Shaping a Minibinder to the Surface of a Zinc-Binding Deaminase

The surface covered by this binder combines short stretches of helix, bearing aliphatic and aromatic side chains, with loops that mix hydrophobic and charged residues. It belongs to the target, a CMP/dCMP deaminase zinc-binding protein from Cytophagales, whose sequence here may represent a single domain.

Target sequence: MDEHHKFLQRCHELALQAGRSGNTPVGAVIVREGVIVGEGIEATRPDNDITRHAEVEAIRDALNRLGTDKLTGCAMYTTHEPCILCSYAIRHYQISWVGFEHAVPAVGGVSSPWPILTAADIQIWTPPPMIVTFESPHDA

The binder has 65 residues and meets this surface with three helices.

Starting binder sequence: SVSERELLEILRTVDTPEGSRRLRNVMRRIGELLGDPEFGRKFEDPLERLKRKNREVKAAEAAAQ

Backbone model:
């Protein structure tokens, strides 16, 4: 089944919308039981607000749509490796699966010097999510 | 991007009082955006891990001199 492709394609559509608004072209979706329950586009511009990443926006949308305090059992698909801020949010809301296409080694929660998305030694958190990387269509 | 550069500056200084204060402020702002008063309240363990990693990176850079 190519369900991953469907969700990544939606991330790409959202990333295009971010780009048209002058933002970095990043898009993210939250999925529960095969259904998109939240969507987000990068919205750091024009205010240079480092808190308005696509992943945070997708989490906000999902919490609102589901009316819940946690996203247990949800997956995140995103075009780019979540940064440290988004990684903290992913861990806080107990998202258990994260898939992305493009690494962000400067500040990413998997590949940077500060890999908190994959940390297994923080007592207040549930186990880290499963991490899956996908090849971008342009890179394949 | 501008936001990536600002975050990197915060992370590179997280082992200092100013850097950790900047990070806590960003976390507080995210909690406000999410409407979640519990967001960032149990930040001490993740923060100490970031500080430790940052000190390790700086020590490795110094040893490579």
């Amino acid at each position: 089944m190519d369900e991953h492709h469907k969700f990544l394609q939606r991330c790409h559509e959202l990333a295009l919308q971010a780009g048209r608004s002058g933002n970095t072209p990043v898009g993210a979706v939250i999925v529960r039981e095969g259904v998109i329950v939240g969507e987000g586009i990068e919205a750091t511009r024009p205010d240079n607000d480092i808190t308005r990443h696509a992943e945070v926006e997708a989490i906000r949308d999902a919490l609102n749509r589901l009316g819940t305090d946690k996203l247990t059992g949800c997956a995140m698909y995103t075009t780019h490796e979540p940064c440290i801020l988004c990684s903290y949010a992913i861990r806080h809301y107990q998202i258990s699966w994260v898939g992305f296409e493009h690494a962000v080694p400067a500040v990413g929660g998997v590949s940077s010097p500060w890999p908190i998305l994959t940390a297994a030694d923080i007592q207040i958190w549930t186990p880290p999510p499963m991490i899956v990387t996908f090849e971008s269509p342009h890179d394949a | 991007s501008v936001s990536e550069r600002e975050l990197l500056e915060i992370l590179r200084t997280v082992d200092t009082p100013e850097g950790s204060r900047r990070l806590r402020n960003v976390m507080r702002r995210i909690g406000e955006l999410l409407g979640d008063p519990e967001f960032g309240r149990k930040f001490e363990d993740p923060l100490e891990r970031l500080k430790r990693k940052n000190r390790e990176v700086k020590a490795a850079e110094a040893a490579a001199q």

All structures and outcomes here come from computation, not from measurement. Each candidate is compared with the baseline, meaning the best design so far, and its replacements carry forward only if it improves on that design.

After p.Phe39Ala, in helix 3, the binder is predicted to hold the target far more loosely than the baseline does. Binder Phe39 rests against target Tyr88, Ala89, His92 and Tyr93, whereas the alanine candidate cannot be placed reliably on the target. A methyl group probably leaves too much of this largely aromatic site empty. Phenylalanine stays.

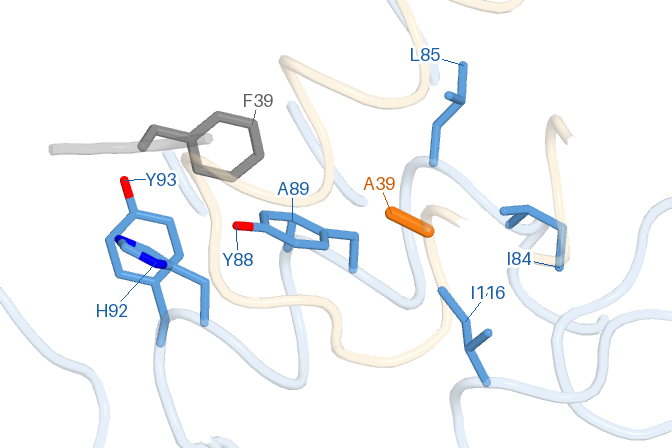
The p.Phe39Ala replacement is overlaid on the baseline pose, with the old side chain gray, the new one orange and target residues, including Tyr88, Ala89, His92 and Tyr93, blue. Dashes in these pictures mark polar contacts in a single prediction; a bond that most other predictions lack is treated as absent in the text.

Think of p.Met27Tyr with p.Ile30Asn, both in helix 2, as a large downgrade to predicted binding. In the baseline, binder Met27 touches target Tyr88, and binder Ile30 touches target Thr51 and Leu85. The candidate has no convincing bound arrangement. A rigid ring may fit badly in place of methionine, or a polar amide may suit the site less than isoleucine, but the effects cannot be separated. Neither is kept.

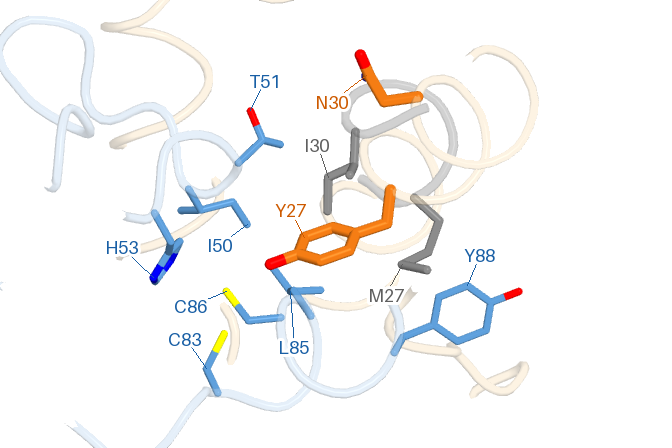
The p.Met27Tyr and p.Ile30Asn replacements are overlaid on the baseline pose near target Thr51, Leu85 and Tyr88.

With p.Asp36Gln and p.Phe39Met, binding is tentatively predicted to fall steeply. Binder Asp36, in the loop before helix 3, hydrogen-bonds to target His92 and Tyr93, which the binder's Phe39 ring also contacts. Changing both leaves the binding geometry uncertain. Either the altered hydrogen-bonding group or the missing ring could be responsible, and both replacements are dropped.

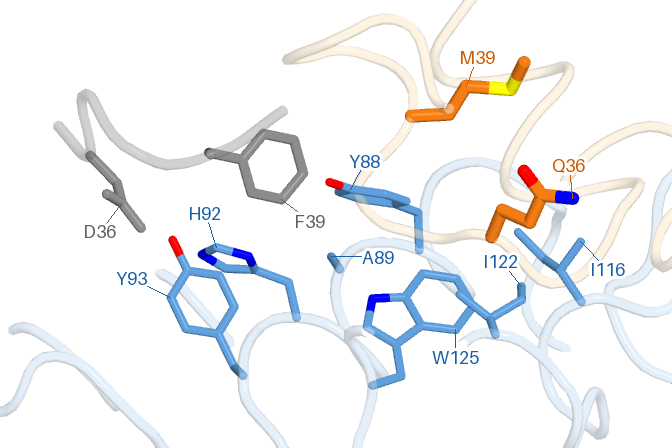
The p.Asp36Gln and p.Phe39Met replacements are overlaid on the baseline pose beside target Tyr88, His92 and Tyr93.

The candidate carrying p.Leu23Phe in helix 2 and p.Asn54Phe in helix 3 is expected to be a much poorer binder than the baseline. Binder position 23 only grazes target Leu85 with either side chain, while Phe54 settles against target Trp114, which asparagine scarcely reaches. Although other contacts also form, binder Leu8 loses target Trp114, and binder Leu11 loses target Val107. The added bulk may disturb existing packing, so a new contact need not be a net gain. The baseline stands.

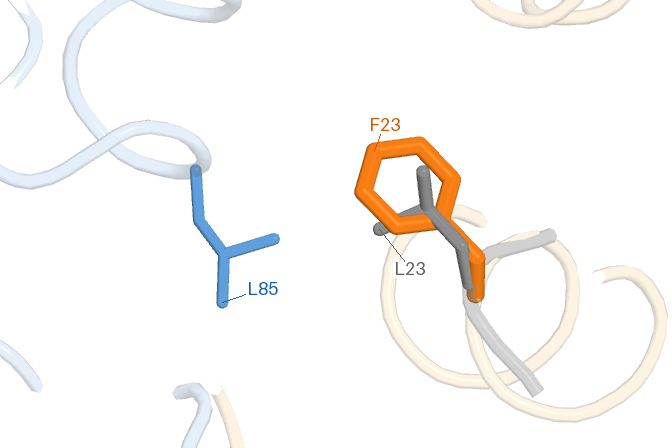
The p.Leu23Phe replacement is shown with target Leu85.

For p.Leu33Glu, in helix 2, computed affinity remains about that of the baseline. Binder Leu33 lies against target Thr51 and Arg52. Glutamate keeps contact with that arginine and adds a salt bridge to it, but also approaches the negative charges of target Asp49 and Glu57. Attraction and repulsion plausibly cancel, and leucine is retained.

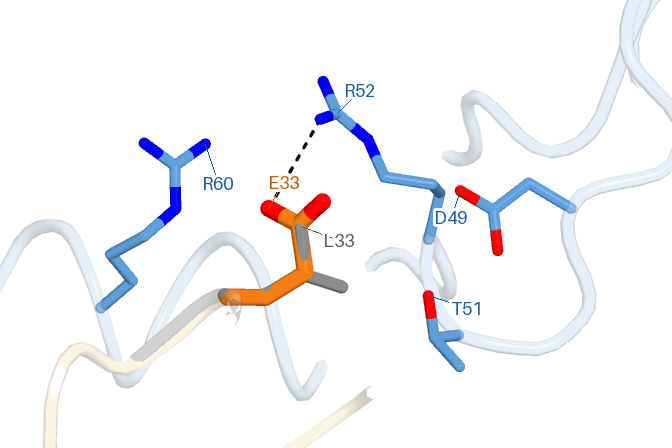
The p.Leu33Glu replacement is shown among target Asp49, Thr51, Arg52 and Arg60.

In the p.Leu50Lys candidate, modelled recognition of the target is far poorer. Binder Leu50, in helix 3, sits against target Ile84, Trp114 and Ile116; with lysine, no dependable complex emerges. This hydrophobic patch presumably offers nothing to repay the cost of stripping water from a charged amino group. Leucine stays.

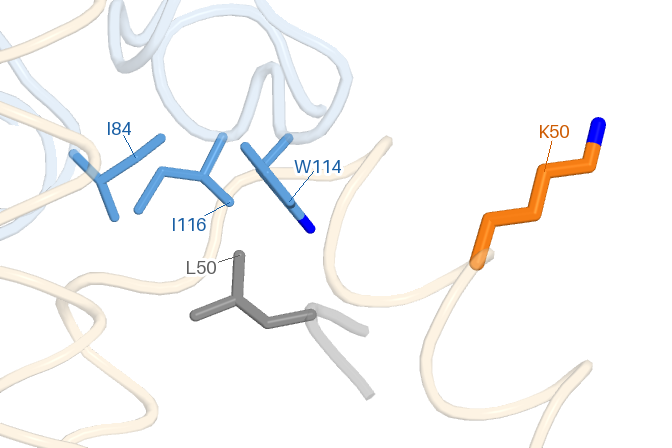
The p.Leu50Lys replacement is overlaid on the baseline pose beside target Ile84, Trp114 and Ile116.

After p.Arg49Trp and p.Lys53Arg, both in helix 3, the binder is predicted to grip the target more tightly than the baseline does. Binder Arg49 touches target Ala119 and Ile122 and forms a salt bridge with Asp121. Tryptophan trades that bridge for a hydrogen bond and extends the packing to target Trp114, Pro115 and Ile116. Binder Lys53 hardly reaches target Pro113 and Trp114, whereas arginine lies against both and hydrogen-bonds to the proline's backbone. Binder Asp45 also gains contact with target Ile124. Fuller coverage of this loop probably explains the gain, though neither replacement can be credited alone. Both enter the baseline.

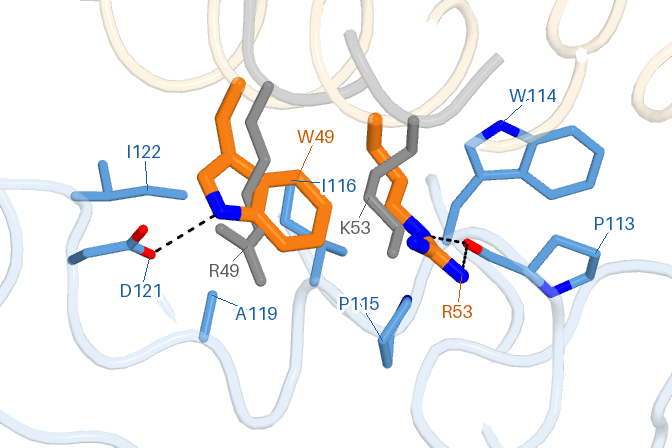
The p.Arg49Trp and p.Lys53Arg replacements are shown with target Pro113, Trp114, Pro115, Ile116, Ala119, Asp121 and Ile122.

Think of p.Leu50Tyr as a downgrade to predicted binding. In this baseline, binder Leu50 contacts target Trp114 and Ile116. Tyrosine keeps both and reaches target Ile84, but a hydrogen bond from binder Asn54 to target Trp114 disappears. The larger, more polar side chain may fit the patch less comfortably, and it is not adopted.

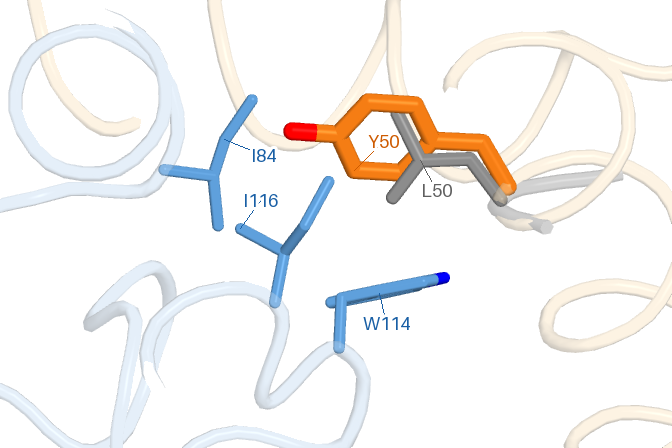
The p.Leu50Tyr replacement is shown with target Ile84, Trp114 and Ile116.

Binding after p.Glu6Leu, in helix 1, is tentatively predicted to be greatly reduced. Binder Glu6 leans on target Ile50, so leucine might seem a natural partner, yet the candidate finds no well-defined position on the target. That contact does not explain the loss. Glutamate remains.

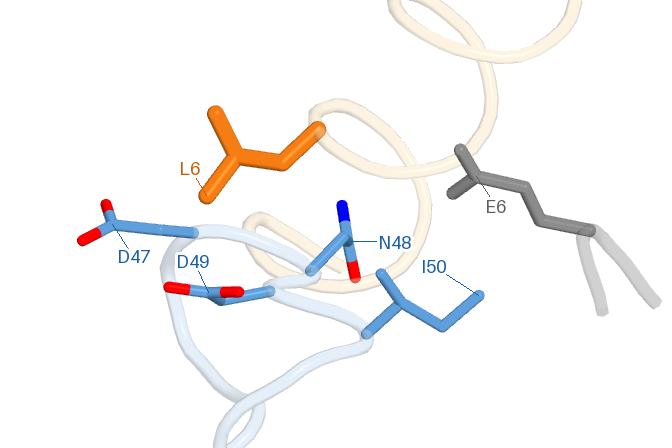
The p.Glu6Leu replacement is overlaid on the baseline pose near target Asp47, Asn48, Asp49 and Ile50.

Made in the baseline containing Trp49 and Arg53, p.Leu50Lys is expected to give a much poorer binder. This time a complex can be modelled, but lysine makes no lasting contact where leucine meets target Trp114 and Ile116. New contacts appear at target Tyr88, while binder Arg12 loses target Trp114 and binder Asp45 loses target Ile124. The neighbouring replacements apparently cannot compensate for a charge here, so leucine stays.

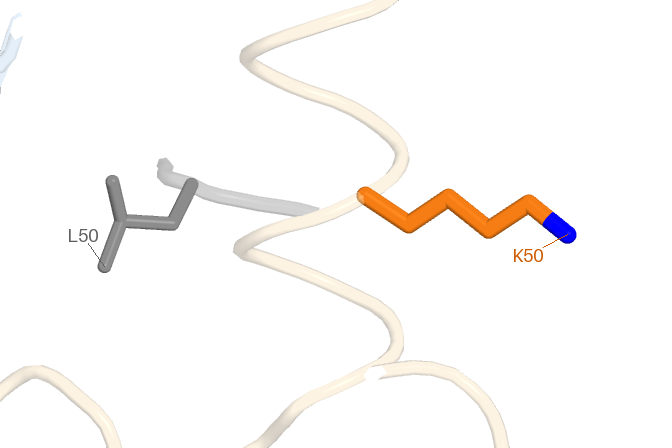
The p.Leu50Lys replacement is shown with the baseline binder overlaid on the candidate's pose.

With p.Ile30Leu, computed affinity is roughly retained. Both isomers touch target Thr51, but leucine contacts target Val56 instead of Leu85. Exchanging one hydrophobic neighbour for another seems an even trade, and the baseline keeps isoleucine.

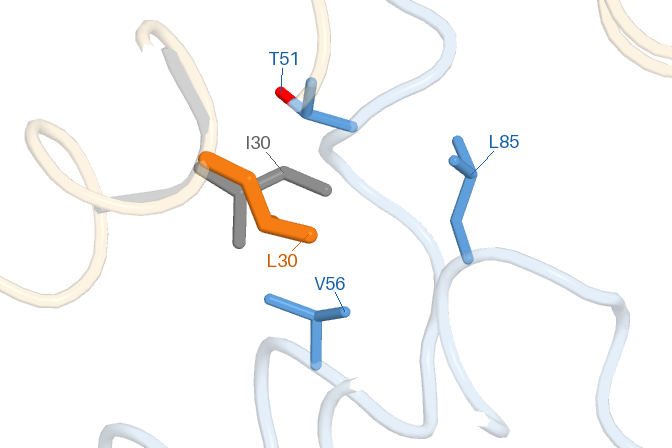
The p.Ile30Leu replacement is shown with target Thr51, Val56 and Leu85.

In the candidate combining p.Ser3Thr and p.Leu7Met, both in helix 1, predicted recognition is essentially unchanged. Threonine adds target Thr44 and Asn48 to serine's contact with Ile50. Methionine covers the same target residues as leucine: Ile50, Cys83, Leu85 and Val107. These conservative changes appear to preserve the fit without improving it, and neither carries forward.

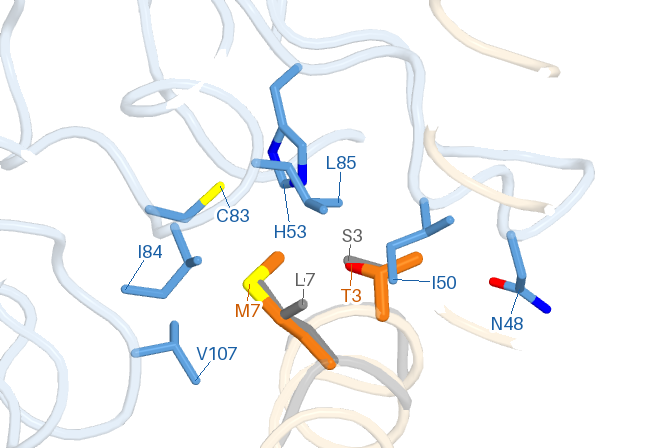
The p.Ser3Thr and p.Leu7Met replacements are shown near target Asn48, Ile50, Cys83, Leu85 and Val107.

After p.Val2Asn, the binder is predicted to hold on about as tightly as the baseline does. Valine, at the start of helix 1, rests on target Asn48, which asparagine merely brushes. This contact probably contributes little. The baseline is unchanged.

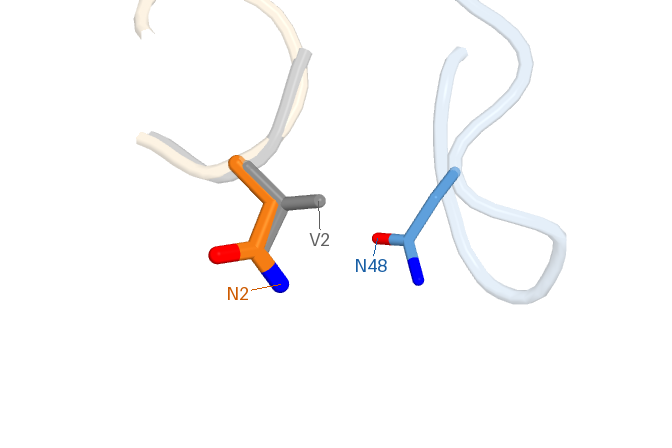
The p.Val2Asn replacement is shown beside target Asn48.

Think of p.Asp45Glu, in helix 3, as an upgrade to predicted binding. Aspartate contacts only target Ile124, while glutamate also reaches target Ile122 and hydrogen-bonds to the backbone of Gln123. Elsewhere, binder Phe39 and Lys42 gain backbone hydrogen bonds to target Tyr88, although binder Pro46 loses target Ile124. Since the charge is unchanged, the benefit plausibly comes from the reach of an extra methylene group. Glu45 joins the baseline.

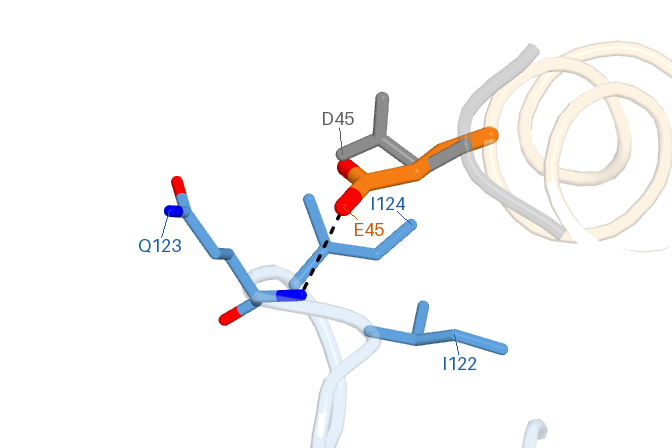
The p.Asp45Glu replacement is shown with target Ile122, Gln123 and Ile124.

With p.Ser3Leu and p.Leu11His, both in helix 1, binding is tentatively predicted to decline. Binder Leu3 adds contacts with target Thr44 and Asn48. Binder Leu11 lies against target Ile84, Val107 and Trp114; histidine loses the valine and hydrogen-bonds to target Tyr88. Binder Met27 and Ile30 also lose target Leu85. A polar ring in a hydrophobic site is a reasonable suspect, but neither replacement is tested alone. Both are discarded.

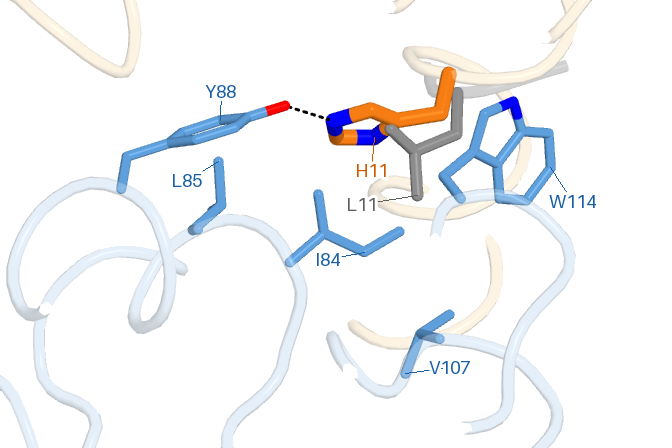
The p.Leu11His replacement is shown among target Ile84, Leu85, Tyr88, Val107 and Trp114.

A binder with p.Val26Leu, in helix 2, is expected to be on par with the baseline. Either side chain touches target Ile50 and Leu85, so the extra carbon seems to be accommodated without finding a new partner. Valine stays.

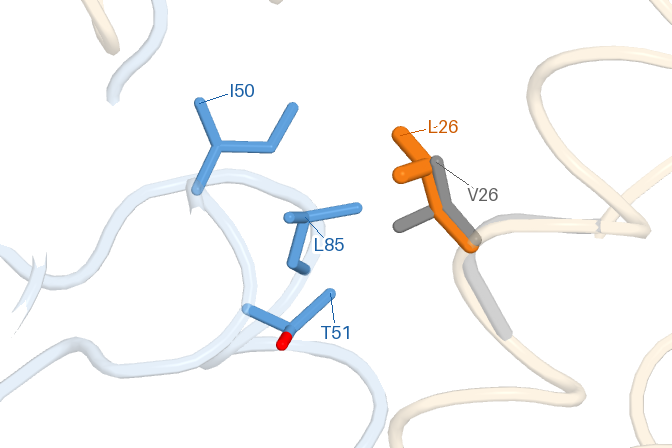
The p.Val26Leu replacement is shown with target Ile50, Thr51 and Leu85.

For p.Leu23Glu, computed affinity is diminished relative to the baseline. Leucine only skims target Leu85, whereas glutamate hydrogen-bonds to target Tyr88. However, binder Phe39 loses its backbone hydrogen bond to that tyrosine, and binder Ile30 loses target Val56 and Leu85. The new bond may not repay this rearrangement and the cost of a charge beside hydrophobic residues. Leucine is retained.

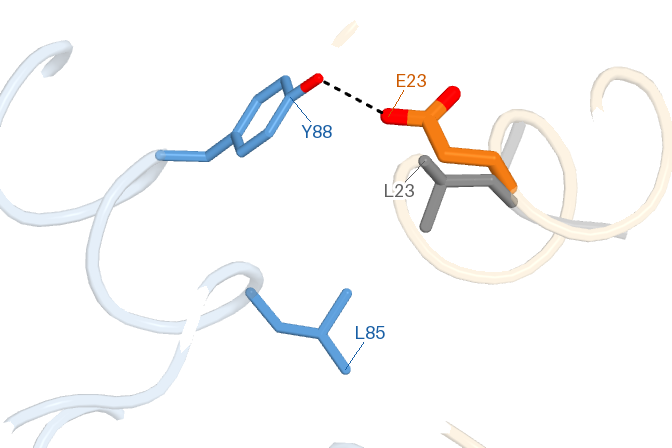
The p.Leu23Glu replacement is shown with target Leu85 and Tyr88.

The best design overall carries p.Asp45Glu, p.Arg49Trp and p.Lys53Arg. It is predicted to bind far better than the starting design, and its interface is modelled with confidence.

Final binder sequence: SVSERELLEILRTVDTPEGSRRLRNVMRRIGELLGDPEFGRKFEEPLEWLKRRNREVKAAEAAAQ

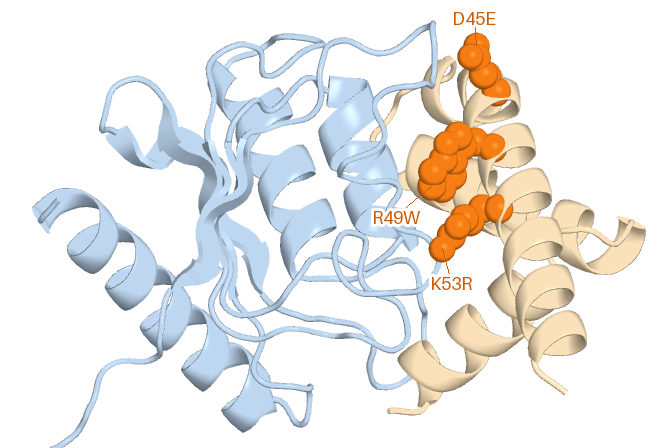
The whole final complex is shown with the target pale blue, the binder pale orange and the side chains that differ from the start as orange spheres.

The predictions favor a binder whose third helix closely covers the target loop from Pro113 to Ile124. Binder Glu45 supplies reach, while Trp49 and Arg53, as a pair, supply broad packing and hydrogen bonds. These build on an aromatic binder Phe39 against target Tyr88, His92 and Tyr93, and an aliphatic binder Leu50 against target Trp114 and Ile116. The favored design also keeps hydrophobic Leu11, Met27 and Ile30 and hydrogen-bonding Asp36, although the evidence for needing them comes from paired replacements.

Modest changes at binder positions 2, 3, 7, 26 and 30, and glutamate at 33, are tolerated without predicted gain. The predictions argue against removing the binder's ring at 39, placing lysine or tyrosine at 50, introducing glutamate at 23, installing phenylalanines at 23 and 54 together, or exchanging Glu6 for leucine.